Antibody Fv variants against a phenylalanine--tRNA ligase domain

The target was the FDX-ACB domain of the phenylalanine--tRNA ligase beta subunit from Mesoplasma florum.

Target sequence (residues unprefixed): SKFQKSTRDISFELSNDVNFDTIVKAMLKDLNYLTNYKVIDKYSDEQMDKENISSLTVKLSFNSLDHQLTEKEINDDFEKILNNLKELKVKVR

Starting Fv (heavy chain H:, light chain L:, each numbered sequentially): VH: QVQLVQSGAEVKKPGASVKVSCKAFGYTFTSHFMHWVRQAPGQGLEWVGWINPKGGVANYAQKFQGRVTMTRDTSISTAYMELSRLRSDDTAVYYCARIIDPDPDDNIWGQGTMVTVSS VL: DIQMTQSPSSVSASVGDRVTIACRASESIRKLLNWYQQRPGKAPQLLIYAADSLASGVPSRFSGSGSGTDFTLTINSLQPEDFATYYCQQALGPPFTFGGGTKLEIK

In silico complex, binder last:
């Protein structure tokens, strides 16, 4: 693409027992401009290990083939991802 | 019936380009990322990249960055992968696939397109 | 990039045997691990997703286990149609790398 990509980070906590496959699927469902994502941090400490939880941070990338994305277009996709995650009762930071 | 149908086999010389097509049937083409995976003869599977057909922008494995272009035509539900500056180690079967994303029970692969690069 | 290492690279076994195939990720991928079966001349087919969930229509003699970095595919009571190559794939995020494959040969 000739246009500048936009990124957003999202962090959330989840039980290690939660099937993260459903979280990944929720992030990918029916998005207009998401082009890629990357898990950029996997965090846990001794207390979180005892509670069987961890934190993940994901960098989301958005772009379009034919125009520079507006803030609204990026936010529409990002809010869809947030709403999909909320349906899974994931604690979003 | 959900199905991915790819274009036919290609024979190319080193330095040429190849463009493989993948037509989708039986589902909403723009609702799912399309992946491309290749397999050299006798070798394993190698992820090439993926495209969100709605926005039309792809992302590629680093190995292919600069040589691969993934596009689509939503009016005919078809994805394309073009690989340029071909060399003999690009000889492989190239698959399009609907994988990873929302429904593993709909995990669907095209039949594969053999691309042979020889001098 | 997350590297996926499979072992063994090949195995010979008899009908009725129990076969175990290992897959190791270079960093934790939680349970985001797929297994594929590829018969000669065919496209791969999904067997197992999320490390231990059987895909639709897959016989119960196939099972998966593991979490984090170490994963196992097990075939109980091997059948002639199980002659194929098996691949693991991490599903955490792109690039969605595959293991090197395990070729299962039936004696």
């Amino acid at each position: 693409s000739k246009f500048q990509k936009s990124t957003r980070d999202i962090s959330f906590e989840l039980s290690n027992d939660v099937n993260f496959d459903t979280i990944v699927k929720a992030m990918l469902k029916d998005l207009n401009y998401l082009t890629n994502y990357k898990v950029i941090d996997k965090y846990s400490d001794e207390q979180m290990d005892k509670e069987n939880i961890s934190s993940l941070t994901v960098k989301l990338s958005f772009n379009s083939l034919d125009h520079q994305l507006t803030e609204k277009e990026i936010n529409d996709d990002f809010e869809k991802i947030l709403n999909n995650l909320k349906e899974l009762k994931v604690k979003v930071r | 019936q959900v199905q991915l149908v790819q274009s036919g086999a290609e024979v190319k010389k080193p330095g040429a380009s190849v463009k493989v097509s993948c037509k989708a049937f039986g589902y909403t083409f723009t609702s799912h990322f399309m992946h491309w995976v290749r397999q050299a003869p006798g070798q394993g599977l190698e992820w090439v990249g993926w495209i969100n057909p709605k926005g039309g922008v792809a992302n590629y494995a680093q190995k292919f960055q600069g040589r691969v272009t993934m596009t689509r035509d939503t009016s005919i539900s078809t994805a394309y992968m073009e690989l340029s500056r071909l060399r003999s180690d690009d000889t492989a079967v190239y698959y399009c696939a609907r994988i990873i994303d929302p429904d593993p029970d709909d995990n669907i692969w095209g039949q594969g397109t053999m691309v042979t690069v020889s001098s | 990039d997350i590297q996926m290492t499979q072992s063994p690279s090949s195995v010979s076994a008899s009908v009725g045997d129990r076969v175990t195939i290992a897959c190791r990720a270079s960093e934790s991928i939680r349970k985001l691990l797929n297994w594929y079966q590829q018969r000669p001349g065919k496209a791969p087919q999904l067997l197992i997703y999320a490390a231990d969930s059987l895909a639709s229509g897959v016989p119960s003699r196939f099972s998966g286990s593991g979490s984090g970095t170490d994963f196992t595919l097990t075939i109980n009571s091997l059948q002639p149609e199980d002659f194929a190559t098996y691949y693991c794939q991490q599903a955490l995020g792109p690039p969605f790398t595959f293991g090197g494959g395990t070729k299962l040969e039936i004696k």

All structures and effects of edits were inferred from computational predictions, and none was measured.

Step 1. L:L32->Y + L:G93->R — predicted call: far worse than the start. L:L32 in CDR-L1 had rested against the target's helix residues F20 and D21, while L:G93 in CDR-L3 only grazed Y37. The variant could not be placed reliably on the target. Both edits added bulk, so crowding was plausible, but neither could be blamed individually.

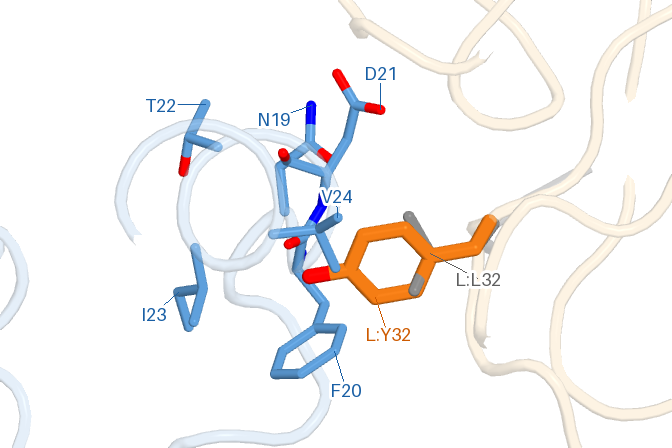
L:L32->Y laid onto the earlier pose near target F20, D21 and V24, with the old side chain gray, the new one orange and target residues blue. Throughout, dashed lines are the polar contacts of just the one model drawn; the discussion ignores those that don't recur across predictions.

Step 2. Looking at H:S31->T, the predicted binding verdict was strongly unfavorable. This CDR-H1 serine had hydrogen-bonded to D30. Threonine kept the hydroxyl and added just a methyl group, yet no trustworthy complex emerged. The contacts did not explain so large a drop.

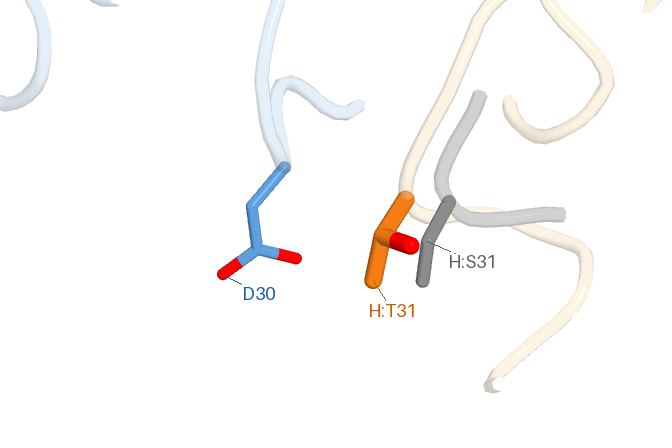
H:S31->T beside target D30.

Step 3. Modelled binding to the target under H:F33->R was severely impaired. The CDR-H1 phenylalanine had lain against L28 and L34, and with arginine the binding mode became uncertain. A charged group was probably a poor partner for these leucines.

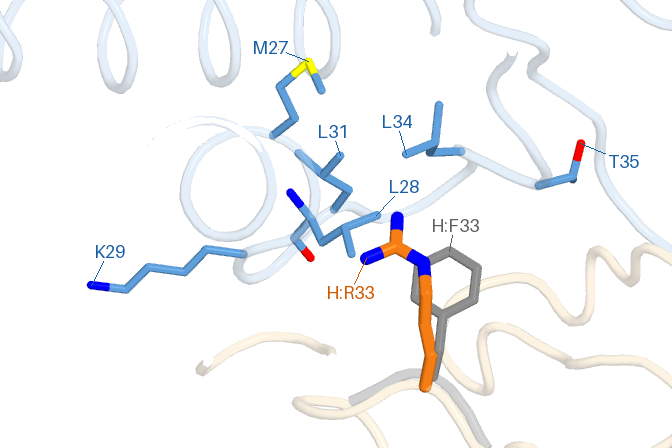
H:F33->R overlaid on the earlier pose, near target L28, L31 and L34.

Step 4. Predicted affinity after H:D106->H + L:R30->E: improved, making this the working design. L:R30 in CDR-L1 had contacted L14, F20 and L56 and hydrogen-bonded to N16 and S54. The glutamate instead formed a salt bridge with K42, which lost its bridge to L:E27. Position H:106 in CDR-H3 had no lasting target contact before or after. The new charge pairing was the more visible explanation, although the edits were never tested separately.

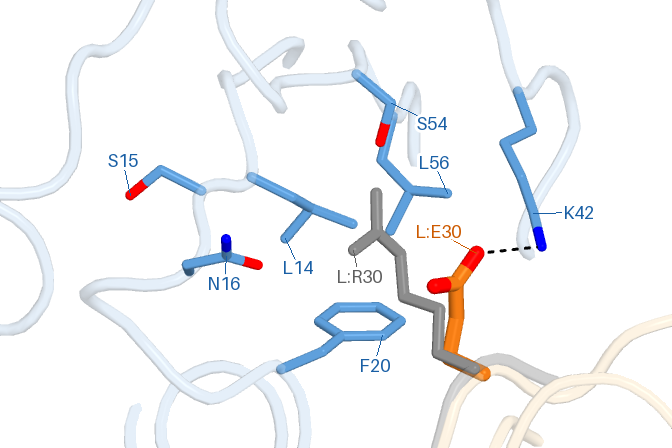
L:R30->E with target N16, F20, K42 and S54.

Step 5. H:F33->L + L:L32->F — computed call: much worse than the working design. The pair removed an aromatic ring beside L28 and L34 and added one where L:L32 had met F20, D21 and V24. No dependable pose resulted. Both sites stayed hydrophobic, which suggested that shape mattered at one or both.

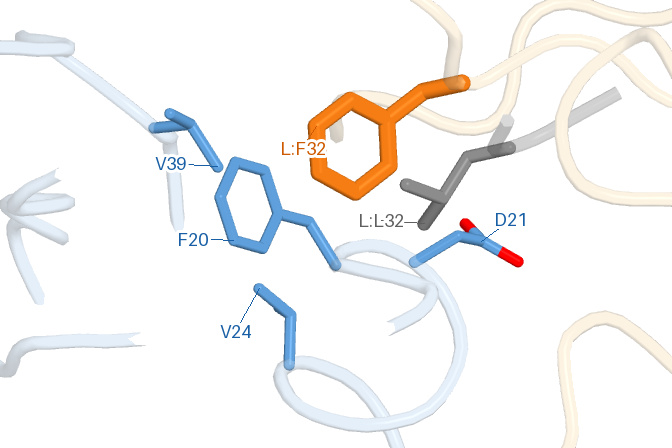
L:L32->F with target F20, D21, V24 and V39.

Step 6. For H:F33->V + H:W50->R, the modelled verdict was heavily unfavorable. H:F33 had covered L28 and L34, and H:W50 in CDR-H2 had covered L28 and Y37. Without these rings, the Fv had no clear placement. Losing nonpolar surface and adding a charge around L28 likely hurt, though each edit's share was unknown.

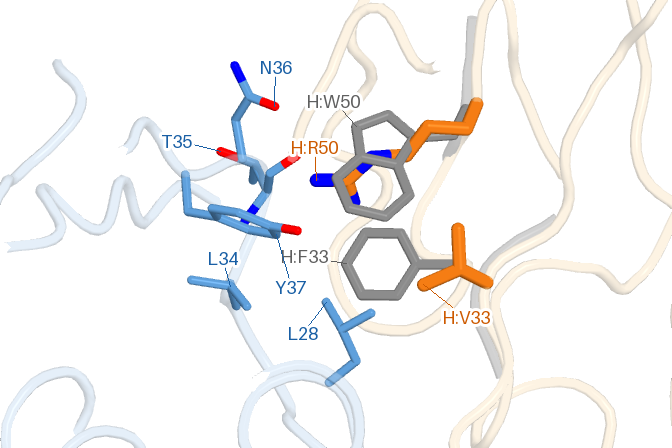
H:F33->V + H:W50->R superposed on the earlier pose, near target L28, L34 and Y37.

Step 7. Binding under H:G56->T was predicted to be badly impaired. This CDR-H2 glycine had only brushed L65, and the variant gave no reliable structure to inspect. Threonine branches right next to the backbone and may have fitted the loop's conformation poorly.

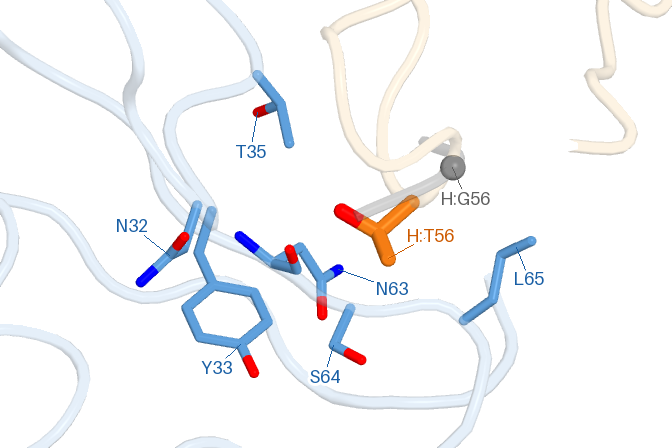
H:G56->T laid onto the earlier pose, near target N63, S64 and L65.

Step 8. Expected affinity after H:V57->G: improved, and the edit was carried forward. The CDR-H2 valine had pressed against T35, N63, S64 and L65, which glycine hardly reached. H:W50 gained packing with T35, so removing the side chain may have let the loop settle better. The gain came despite losing the H:S31 hydrogen bond to D30 and the packing of H:P102 with K29 and L:E30 with K42.

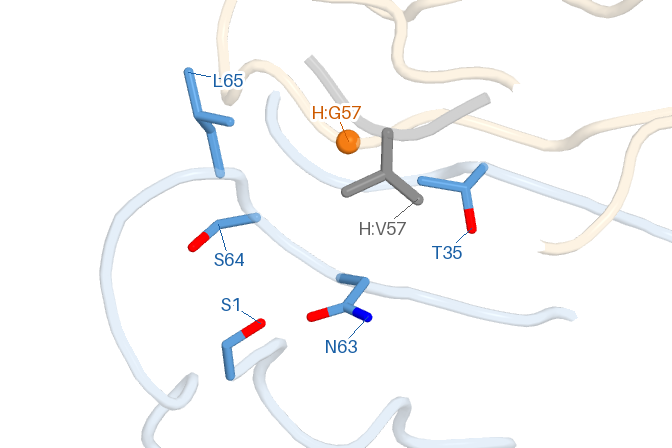
H:V57->G with target T35, N63, S64 and L65.

Step 9. H:G57->L + H:N59->V — predicted call: worse. Leucine filled the space against S1, T35 and N63 to L65, while valine, also in CDR-H2, kept the asparagine's contact with N36. The H:S31 bond to D30 returned, but H:W50 lost its T35 packing and H:N52 its hydrogen bond to the N32 backbone. Renewed bulk at H:57 was a plausible cause, though not an isolated one.

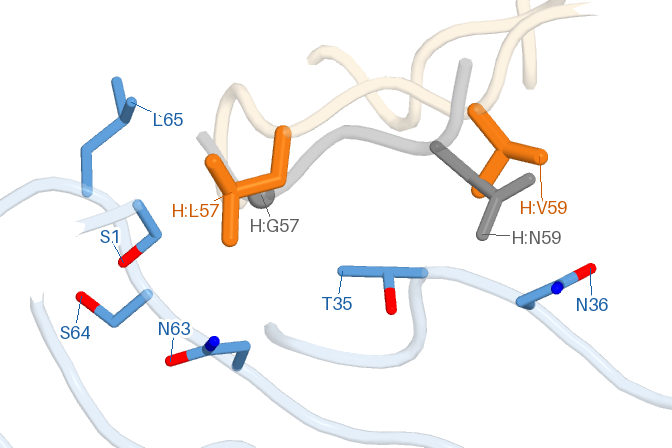
H:G57->L + H:N59->V with target T35, N36 and N63 to L65.

Step 10. Looking at L:L32->V, the computed binding verdict was favorable, and valine joined the working design. The shorter side chain kept F20 and D21 but let go of V24, and H:P102 in CDR-H3 regained K29. A compact residue may have let the helix seat better, consistent with the poor showing of the pairs containing tyrosine or phenylalanine here.

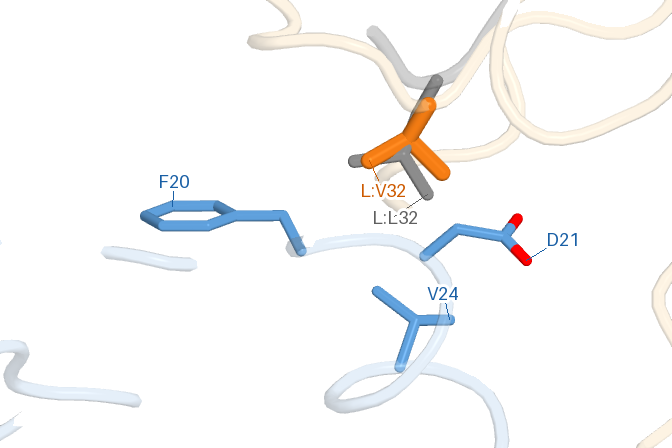
L:L32->V with target F20, D21 and V24.

Step 11. Predicted binding under L:G93->T was essentially preserved, and the working design kept glycine. Threonine turned a glancing contact with Y37 into proper packing and a hydrogen bond to its backbone. Meanwhile H:P102 lost its packing with K25, which may have cancelled the benefit.

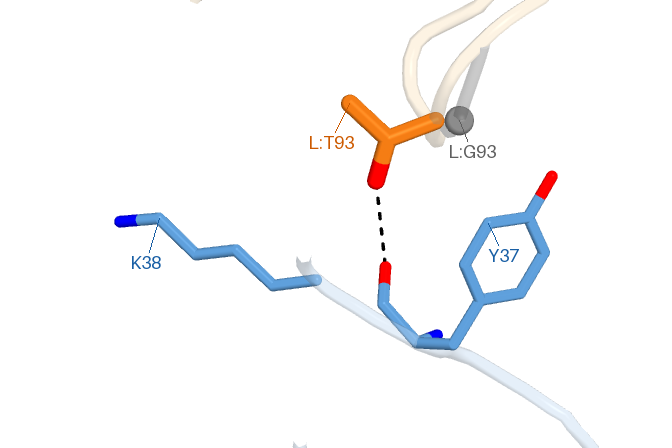
L:G93->T beside target Y37 and K38.

Step 12. Modelled affinity after H:I100->L: reduced. The CDR-H3 isoleucine had just skimmed L28, and leucine made no consistent target contact. Nearby H:P102 lost its packing with K25 and K29, suggesting that isoleucine helped position the loop.

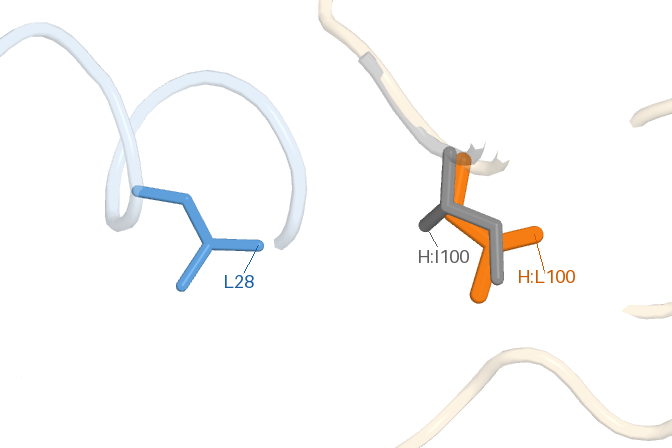
H:I100->L beside target L28.

Step 13. H:G57->Q — computed call: far worse. Glutamine lay against T35, N63 and S64, and H:S31 again bonded to D30. However, H:W50 lost its T35 packing, and the hydrogen bonds from H:N52 to the N32 backbone and H:G55 to the L65 backbone disappeared. Together with valine and leucine, this suggested that a side chain here displaced more valuable CDR-H2 contacts.

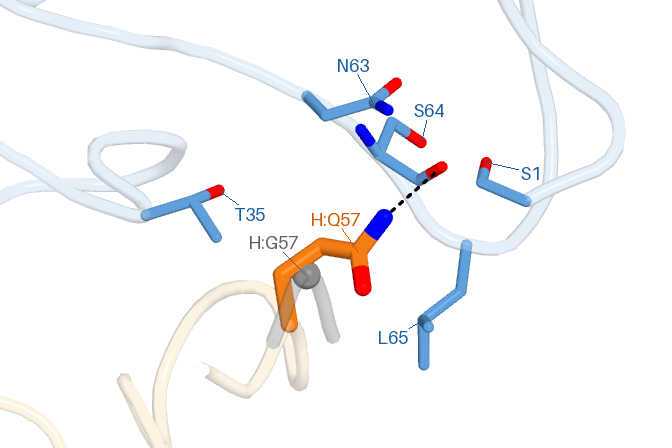
H:G57->Q with target T35, N63, S64 and L65.

Step 14. For H:G56->H, the predicted verdict was neutral, and the edit was not kept. Histidine contacted and hydrogen-bonded to D66, and its backbone took over the L65 bond from H:G55. With a ring tolerated here, threonine's problem was more likely branching than size.

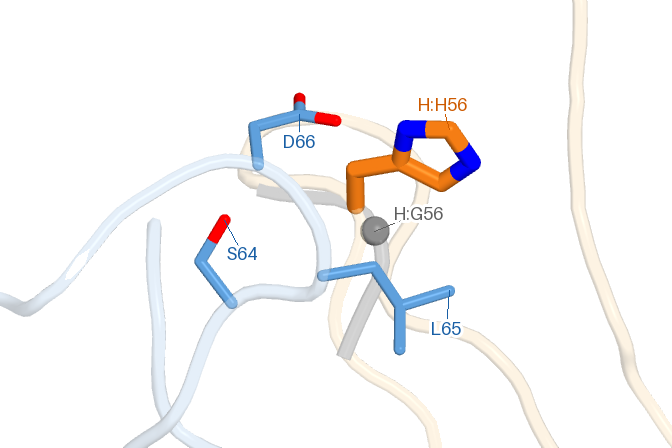
H:G56->H with target S64, L65 and D66.

Step 15. Computed binding under H:G55->H was impaired. This CDR-H2 glycine had made backbone hydrogen bonds with N32 and L65. Histidine kept the L65 bond but traded the other for side-chain contacts with N32 and Y33, including a hydrogen bond to Y33. H:K54 gained a salt bridge to D30, while H:P102 lost its K25 packing. The additions apparently did not repay the losses.

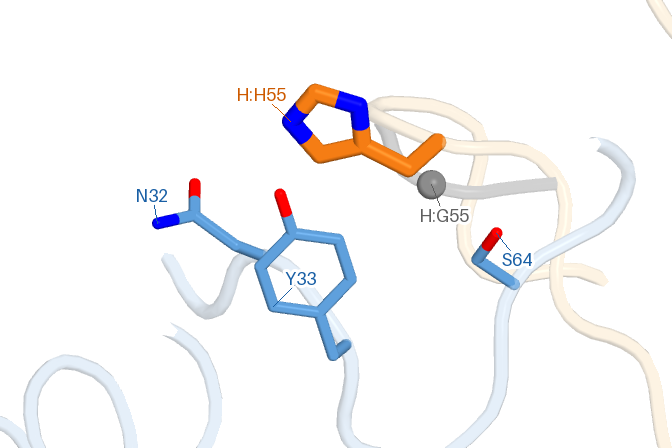
H:G55->H with target N32, Y33 and S64.

Step 16. Predicted affinity after H:I100->M + L:E30->F: reduced. Methionine only grazed K25 and L28, and H:P102 lost K29. Phenylalanine rested on F20 and L56 but could not replace the glutamate's salt bridge to K42. Either loss could have accounted for the result.

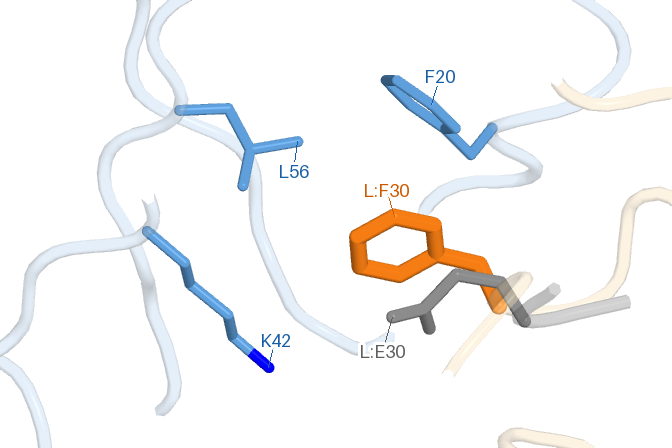
L:E30->F with target F20, K42 and L56.

The best design was the one from step 10, carrying H:V57->G + H:D106->H + L:R30->E + L:L32->V. It was predicted to bind far better than the start, with a confidently modelled interface.

Final sequence: VH: QVQLVQSGAEVKKPGASVKVSCKAFGYTFTSHFMHWVRQAPGQGLEWVGWINPKGGGANYAQKFQGRVTMTRDTSISTAYMELSRLRSDDTAVYYCARIIDPDPDHNIWGQGTMVTVSS VL: DIQMTQSPSSVSASVGDRVTIACRASESIEKVLNWYQQRPGKAPQLLIYAADSLASGVPSRFSGSGSGTDFTLTINSLQPEDFATYYCQQALGPPFTFGGGTKLEIK

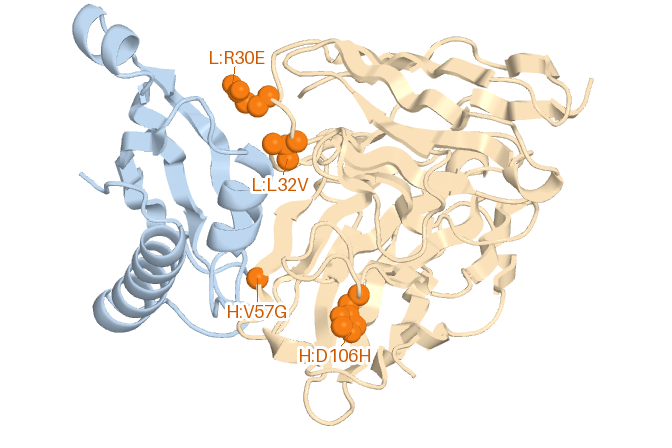
The whole final complex, with the target pale blue, the binder pale orange and side chains that differ from the start as orange spheres.

Overall, the predictions favored aromatic rings at H:33 and H:50 over the target's L28, L34 and Y37. Next to these, they favored a CDR-H2 loop that hydrogen-bonded to the target backbone through H:N52 and H:G55, with glycine leaving room at H:57. In CDR-H3, isoleucine at H:100 seemed to help hold H:P102 against K25 and K29. On the light chain, the preferred pattern was a small hydrophobic residue at L:32 facing F20 and D21, with L:L92 and L:P94 meeting Y37. An acid at L:30 facing K42 also looked useful, though that rested on paired edits.

The predictions argued against replacing H:F33, adding bulk at H:55 or H:57, placing threonine at H:31 or H:56 and, less certainly, putting aromatic rings at L:32. Extra contacts at an edited position often brought no predicted gain when existing contacts elsewhere gave way.